Scientist: The target is a flavodoxin domain-containing protein from Gelidibacter japonicus.

Target sequence: MTKALVVYASFTGTTKEIAEILAADLREHQVEVLIRECTEVYPAEYLENDICVMATYTYGSDGALPEEAEDFFYDLQEVDLTGKIFGVLGVGRSDLR

Starting minibinder sequence: QNNFTPRDFIRALRRFIRALLRRAGIPADGIDLDEPRARRLARHHRLHARVPPPGAAQEALRQ

Co-folded model of the target and the binder:
Amino acid sequence: MTKALVVYASFTGTTKEIAEILAADLREHQVEVLIRECTEVYPAEYLENDICVMATYTYGSDGALPEEAEDFFYDLQEVDLTGKIFGVLGVGRSDLR
Amino acid sequence: QNNFTPRDFIRALRRFIRALLRRAGIPADGIDLDEPRARRLARHHRLHARVPPPGAAQEALRQ
Repeated sequence: MTKALVVYASFTGTTKEIAEILAADLREHQVEVLIRECTEVYPAEYLENDICVMATYTYGSDGALPEEAEDFFYDLQEVDLTGKIFGVLGVGRSDLR
Repeated sequence: QNNFTPRDFIRALRRFIRALLRRAGIPADGIDLDEPRARRLARHHRLHARVPPPGAAQEALRQ
């Protein structure tokens, strides 16, 4: 059975909600999905999965990462994702606020 | 001025999920993200989503 790990970076709940929506749709297609907050998991955990998702909140027009995600993202660059399906999802607020 | 609409949000999220499923060899013809939750988030947020080609995961991390 296809396995997915969705790691989200946010304590505000917005990115968590998107991770939950994503997981629900993947589960409807027979994917076993785990959702983890980025400080609860090390990037090497992706290697036990087929689909690897990093969902993070972003700030400003340049998409700056929240501080709590910096270590995870930096460490992730050392992980060999060869053979894995990797996706990156950034969520930011509209300028209308 | 806003160049990213709620329809763009939903489209991007759907495309992302479809790309993940396709890469996993899973039929992805029926993805429909008209969920009320997704629509509520789309009103106030923008989304950037990428699924890099096979073997290009590290390049996506640089972005």

Colleague: All structures and binding outcomes here are computed predictions, not measurements.

Scientist: The first step changes the binder's L to Q at position 47, a strand residue resting on the target's L89. What happens?

Colleague: The modelled interaction gets weaker, so the starting design remains the incumbent, our best so far. Q47 still reaches L89, but a polar amide is probably a poorer partner for that hydrophobic side chain.

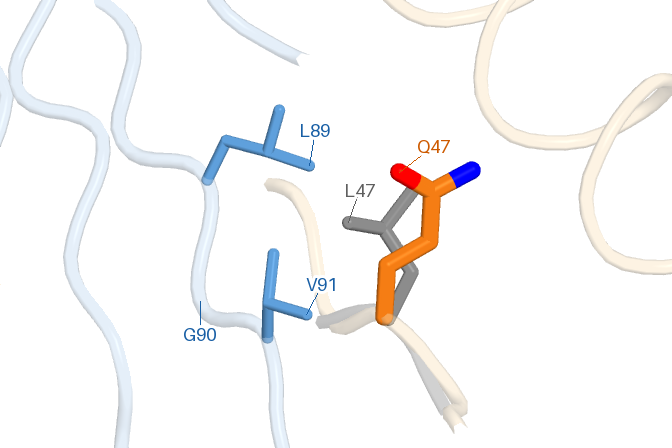
L to Q at position 47, with the old side chain in gray, the new one in orange and target residues L89, G90 and V91 in blue. These views use one predicted model apiece and draw its polar contacts as dashes; some don't hold up in repeat predictions, and the text doesn't count them.

Scientist: Next come H to N at position 45, R to Y at 50 and P to S at 52. In the strand, H45 touches the target's T14 and V91 through S94, and R50 pairs with its V88 backbone. P52, in the following loop, grazes target F86.

Colleague: The modelled interaction strengthens, and this becomes the incumbent. N45 keeps V91 and a hydrogen bond to S94, Y50 keeps the pairing, and S52 gains a backbone hydrogen bond with F86. Unlike proline, serine has a backbone NH, which may help extend the strand pairing, though this step cannot separate the substitutions.

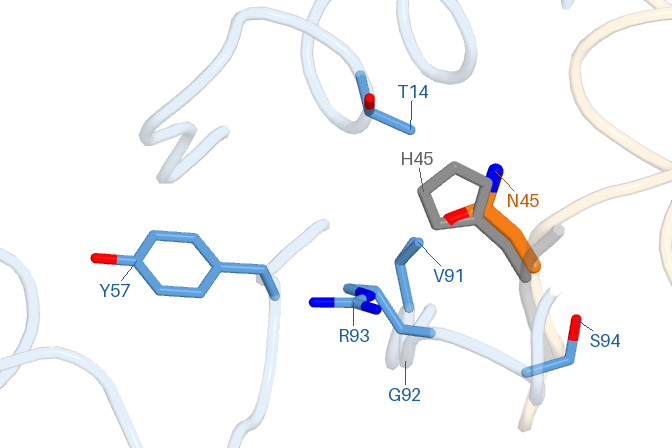
H to N at position 45, beside target residues T14, V91, G92, R93 and S94.

Scientist: What about I to P at position 26, a loop residue lying against the target's T2?

Colleague: That weakens the modelled interaction. P26 only skims the target's T2, H29 and V31, so it may be too short or too rigid to fill isoleucine's place.

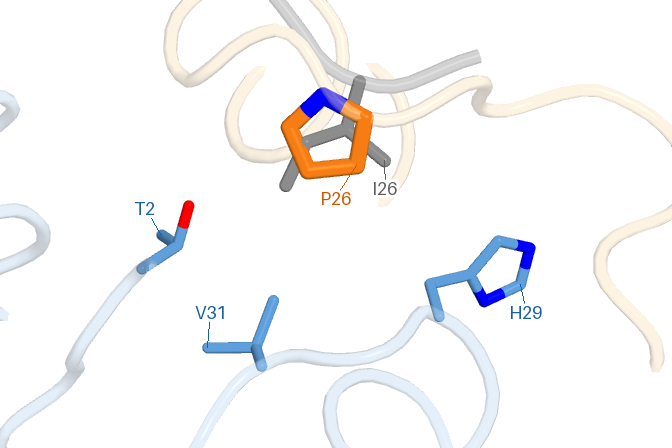
I to P at position 26, near target residues T2, H29 and V31.

Scientist: Now F to L at position 16, R to Q at 23 and L to W at 61. In the first helix, F16 sits among the target's L22, V53 and G87 through L89, and R23 meets its I85. In the third helix, L61 touches target F73 and V88.

Colleague: The modelled interaction is about the same, and the incumbent stays. L16 retains only L22 and L89, Q23 keeps I85, and W61 adds the target's L76 and F86. A gain at one site could be masking a loss at another.

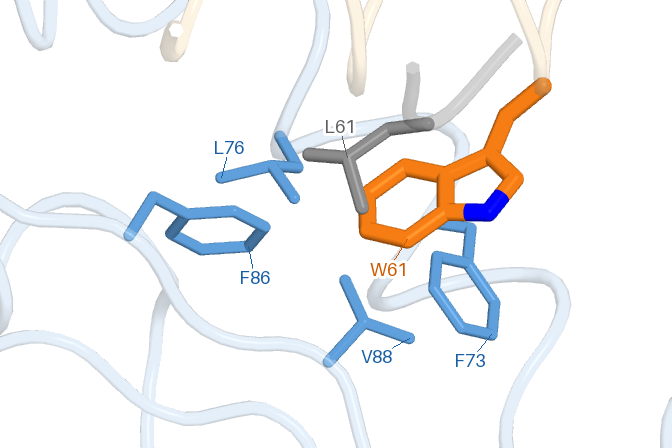
L to W at position 61, with target residues F73, L76, F86 and V88.

Scientist: Take F to M at position 9, A to V at 38 and A to R at 49. F9, in the first helix, contacts target I18. A38, in the second, brushes target I21, as the strand's A49 does target V88 and L89.

Colleague: The result is a weaker modelled interaction. M9 keeps I18, V38 settles against I21, and R49 makes only glancing contact. The binder's R40 loses its salt bridge to target E17. A charge beside hydrophobic residues may be costly, but any of these substitutions could be responsible.

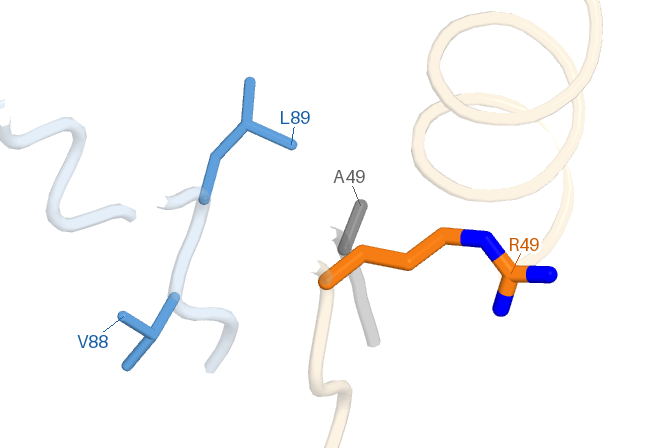
A to R at position 49, beside target residues V88 and L89.

Scientist: And F to W at position 16 alone, where the ring sits among the target's L22, V53 and G87 through L89?

Colleague: The modelled interaction becomes much weaker. W16 has the same neighbours, so its contacts alone don't explain the drop. The larger ring may displace the helix, which would fit the binder's D32 now approaching the like-charged target E28.

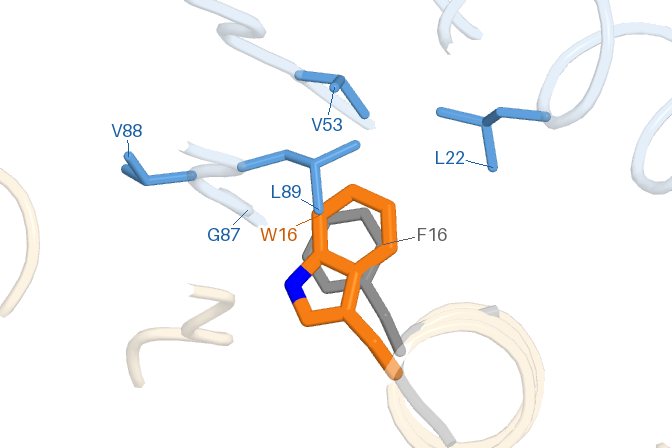
F to W at position 16, among target residues L22, V53, G87, V88 and L89.

Scientist: This step combines I to Y at position 17, L to M at 21 and R to L at 37. In the first helix, I17 touches target L22 and D25, and L21 touches target L26 and H29. R37, in the second, lies along target E17 and I21 and forms a salt bridge with E20.

Colleague: It weakens the modelled interaction sharply. Y17 gains hydrogen bonds to D25 and H29, and M21 keeps leucine's partners, but L37 retains only I21. The binder's F16 also loses target L22 and V53. The missing salt bridge and disturbed packing plausibly outweigh the new bonds.

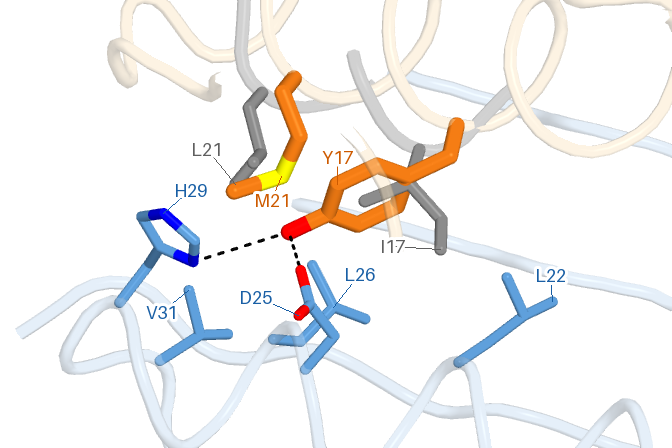
I to Y at position 17 and L to M at 21, with target residues L22, D25, L26 and H29.

Scientist: What of F to V at position 9 with F to Y at 16? F9 leans on target I18, while F16 lies between the target's L22 and the strands carrying V53 and L89.

Colleague: The modelled interaction is far weaker. V9 has no lasting contact, and Y16 loses V53 while hydrogen bonding to the backbone of target G87 and V88. Together with the tryptophan result, this suggests little room beyond phenylalanine, although the loss at position 9 may also matter.

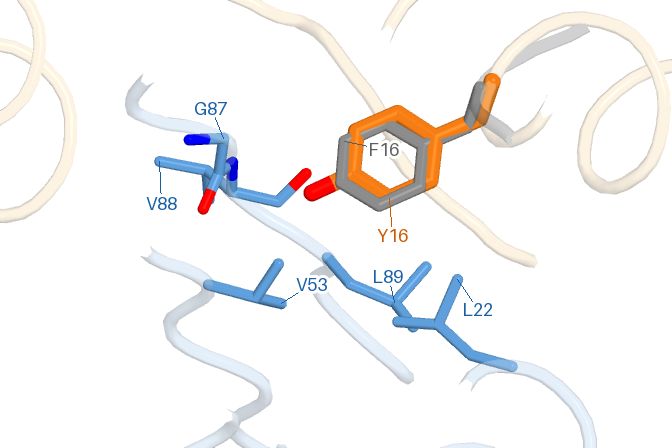
F to Y at position 16, among target residues L22, V53, G87, V88 and L89.

Scientist: Then L to T at position 20, where the first helix meets the target's I51?

Colleague: The modelled interaction hardly changes, and the incumbent keeps leucine. T20 still touches I51, so its methyl group may supply enough nonpolar surface.

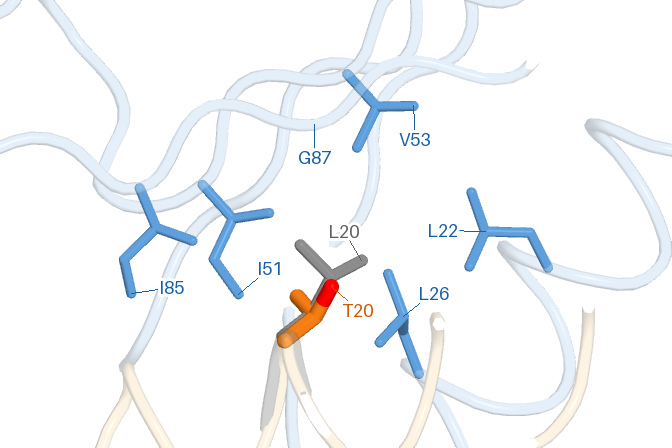
L to T at position 20, with nearby target residues including I51, V53 and I85.

Scientist: Next are L to W at position 21 and R to E at 37. L21 contacts target L26 and H29, and R37 contacts target E17, E20 and I21.

Colleague: A large weakening of the modelled interaction follows. W21 adds target D25, but E37 loses the E20 salt bridge and brings a negative charge close to E17. Repulsion is a likely cause, though the bulky tryptophan could contribute.

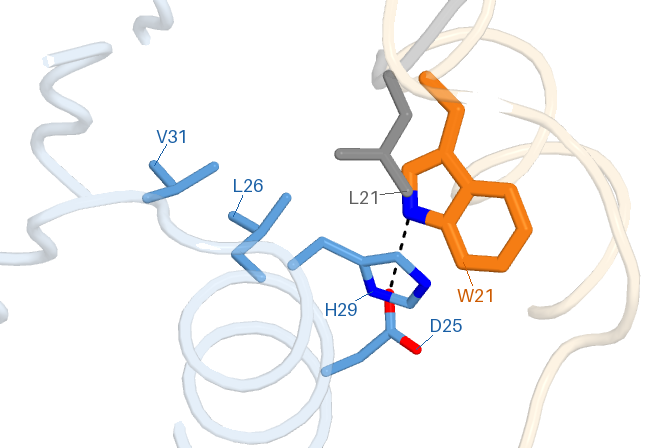
L to W at position 21, near target residues D25, L26, H29 and V31.

Scientist: Y to R at position 50 restores the starting residue. Y50 pairs with the target's V88 through its backbone. Does the side chain matter?

Colleague: The modelled interaction gets stronger, giving a new incumbent that still carries N45 and S52. R50 makes the same backbone bond, while the binder's L20, L47 and A49 gain contact with target V53, I18 and L89, respectively. The benefit seems indirect, and the earlier gain probably came from N45, S52 or both.

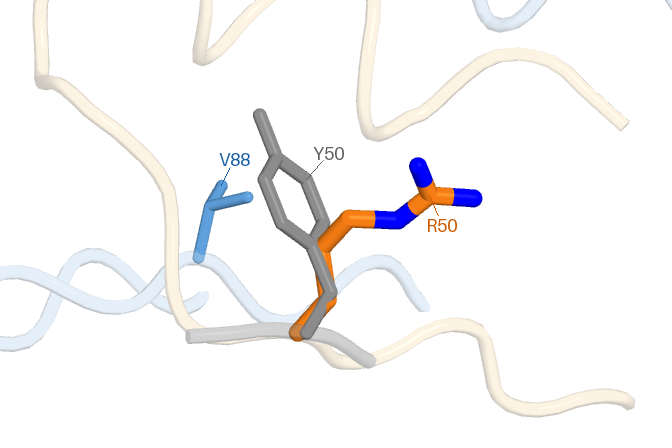
Y to R at position 50, beside target residue V88.

Scientist: Now L to A at position 21, D to E at 32 and L to I at 41. L21 meets target L26 and H29, the loop's D32 grazes target D25, and L41 in the second helix touches target T14 and E17.

Colleague: The modelled interaction holds roughly level, so none is kept. A21 loses steady contact, E32 still only grazes D25, and I41 trades T14 for target I18. Leucine at 21 looks dispensable here, perhaps because the binder's I31 now reaches H29.

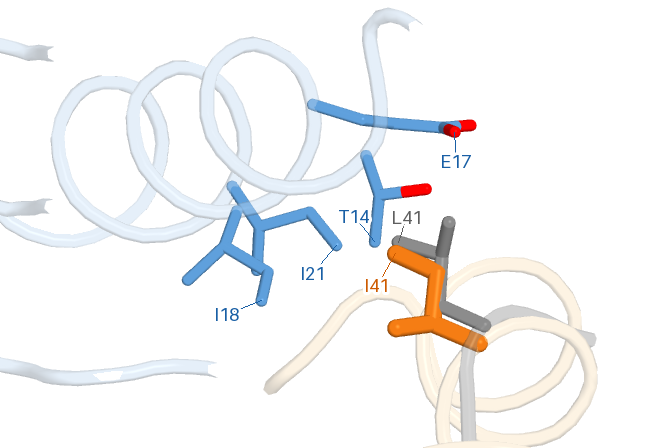
L to I at position 41, with target residues T14, E17, I18 and I21.

Scientist: How about R to K at position 50 with P to Y at 54? R50 pairs with target V88, and P54, in the third helix, nestles against target L76, L81 and F86.

Colleague: Together they weaken the modelled interaction. K50 keeps the backbone bond, but Y54 finds no stable partner, and the contacts gained on restoring R50 disappear. Compact proline may suit that hydrophobic patch better, though losing arginine could also count.

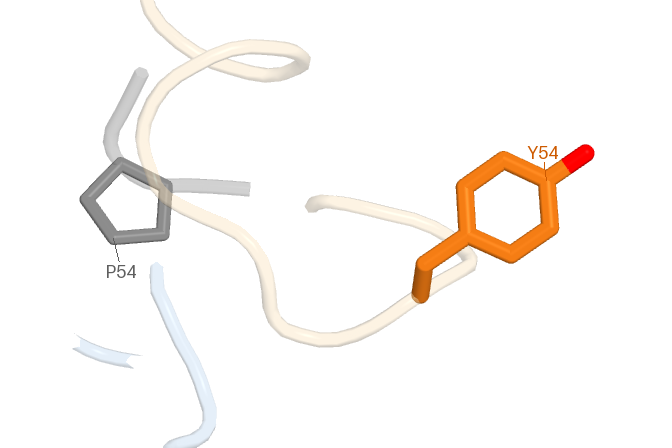
P to Y at position 54, with the old binder laid onto the new pose.

Scientist: Consider A to K at position 38 and L to N at 47. A38 scarcely reaches target I21, while L47 sits against target I18 and L89.

Colleague: The modelled interaction weakens greatly, and the binder shifts. K38 forms a salt bridge with target D25, but the binder's R37 loses its bridges to E17 and E20. N47 merely brushes the target around G92 to R97. As with glutamine, a polar side chain seems ill suited to position 47, although its effect isn't isolated here.

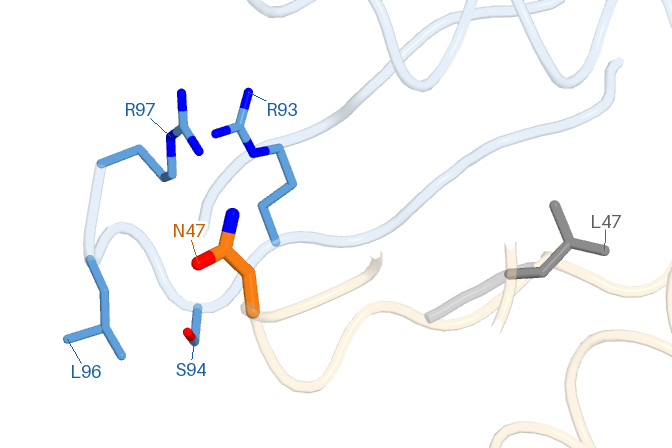
L to N at position 47, with the old binder laid onto the new pose near target residues R93, S94, L96 and R97.

Scientist: And R to L at position 46, which pairs backbone to backbone with the target's G92?

Colleague: There is no real change in the modelled interaction, and R46 stays. L46 preserves the pairing and touches target S94, suggesting that this position works mainly through its backbone.

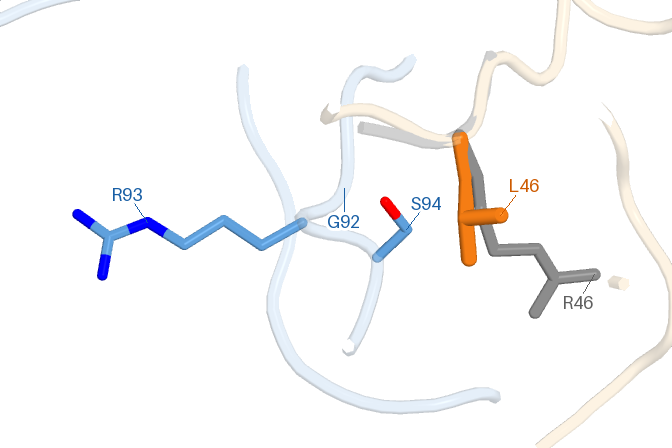
R to L at position 46, beside target residues G92, R93 and S94.

Scientist: What does L to P at position 21 do, where the first helix meets target L26 and H29?

Colleague: It leaves the modelled interaction much weaker, and the binder can no longer be placed reliably. Alanine was tolerated here alongside other substitutions, so lost side-chain contact is probably not the main cause. Proline lacks the NH needed for helical hydrogen bonding and likely distorts the helix.

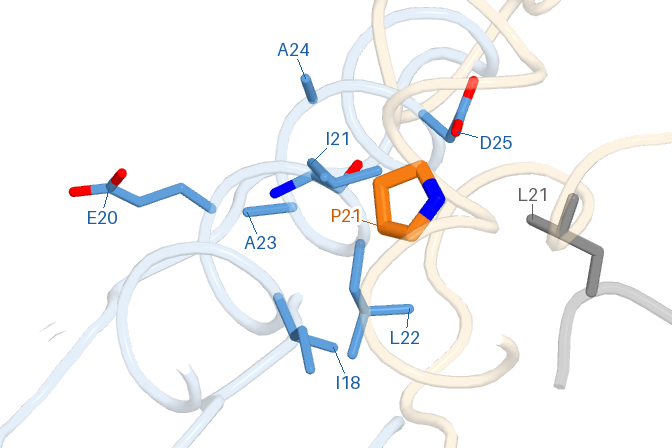
L to P at position 21, with the variant laid onto the earlier pose near target residues I21, L22 and D25.

Scientist: Then D to R at position 32 with Q to L at 58? D32 lightly touches target D25, and Q58 in the third helix contacts target L65 and F73.

Colleague: This pair strengthens the modelled interaction and is carried forward. R32 forms a salt bridge with target E28, and both it and the binder's L33 make backbone hydrogen bonds to D25. L58 keeps only F73. A positive charge beside this acidic stretch is a plausible explanation, but neither substitution is tested alone.

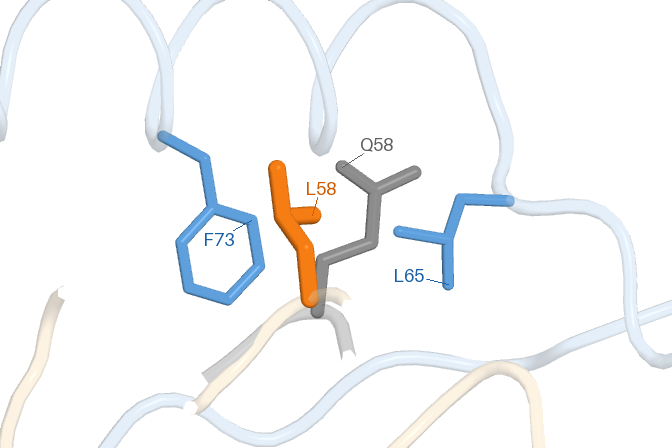
Q to L at position 58, with target residues L65 and F73.

Scientist: Which design is best overall?

Colleague: That last incumbent, whose modelled interaction is far stronger than the starting design's, with a confidently predicted interface. It carries D to R at position 32, H to N at 45, P to S at 52 and Q to L at 58.

Final sequence: QNNFTPRDFIRALRRFIRALLRRAGIPADGIRLDEPRARRLARHNRLHARVSPPGAALEALRQ

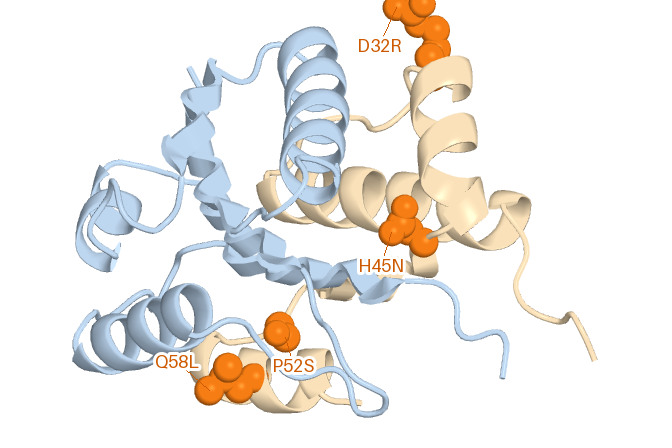
The final complex, with the target in pale blue, the binder in pale orange and side chains that differ from the start as orange spheres.

Scientist: So what does this target want from a binder?

Colleague: The predictions favor a hydrophobic centre of well-fitted side chains: phenylalanine at binder position 16 against target L22, V53 and L89, and leucine at 47 against target I18 and L89. The binder's F9 and I26 add nonpolar contact nearby, while its P54, L58 and L61 cover the target patch around F73 and F86.

They also favor a binder strand whose backbone pairs with the target from F86 to S94, with asparagine at 45, arginine at 50 and serine at 52. Facing the target's acidic helix, positive charge appears preferred, with the binder's R37 meeting E17 and E20 and its R32 meeting E28. Positions 20 and 46 tolerate the replacements tried.

The predictions disfavor rings larger than phenylalanine at 16, polar amides at 47, proline at 21 or 26, and combinations that remove arginine from 37.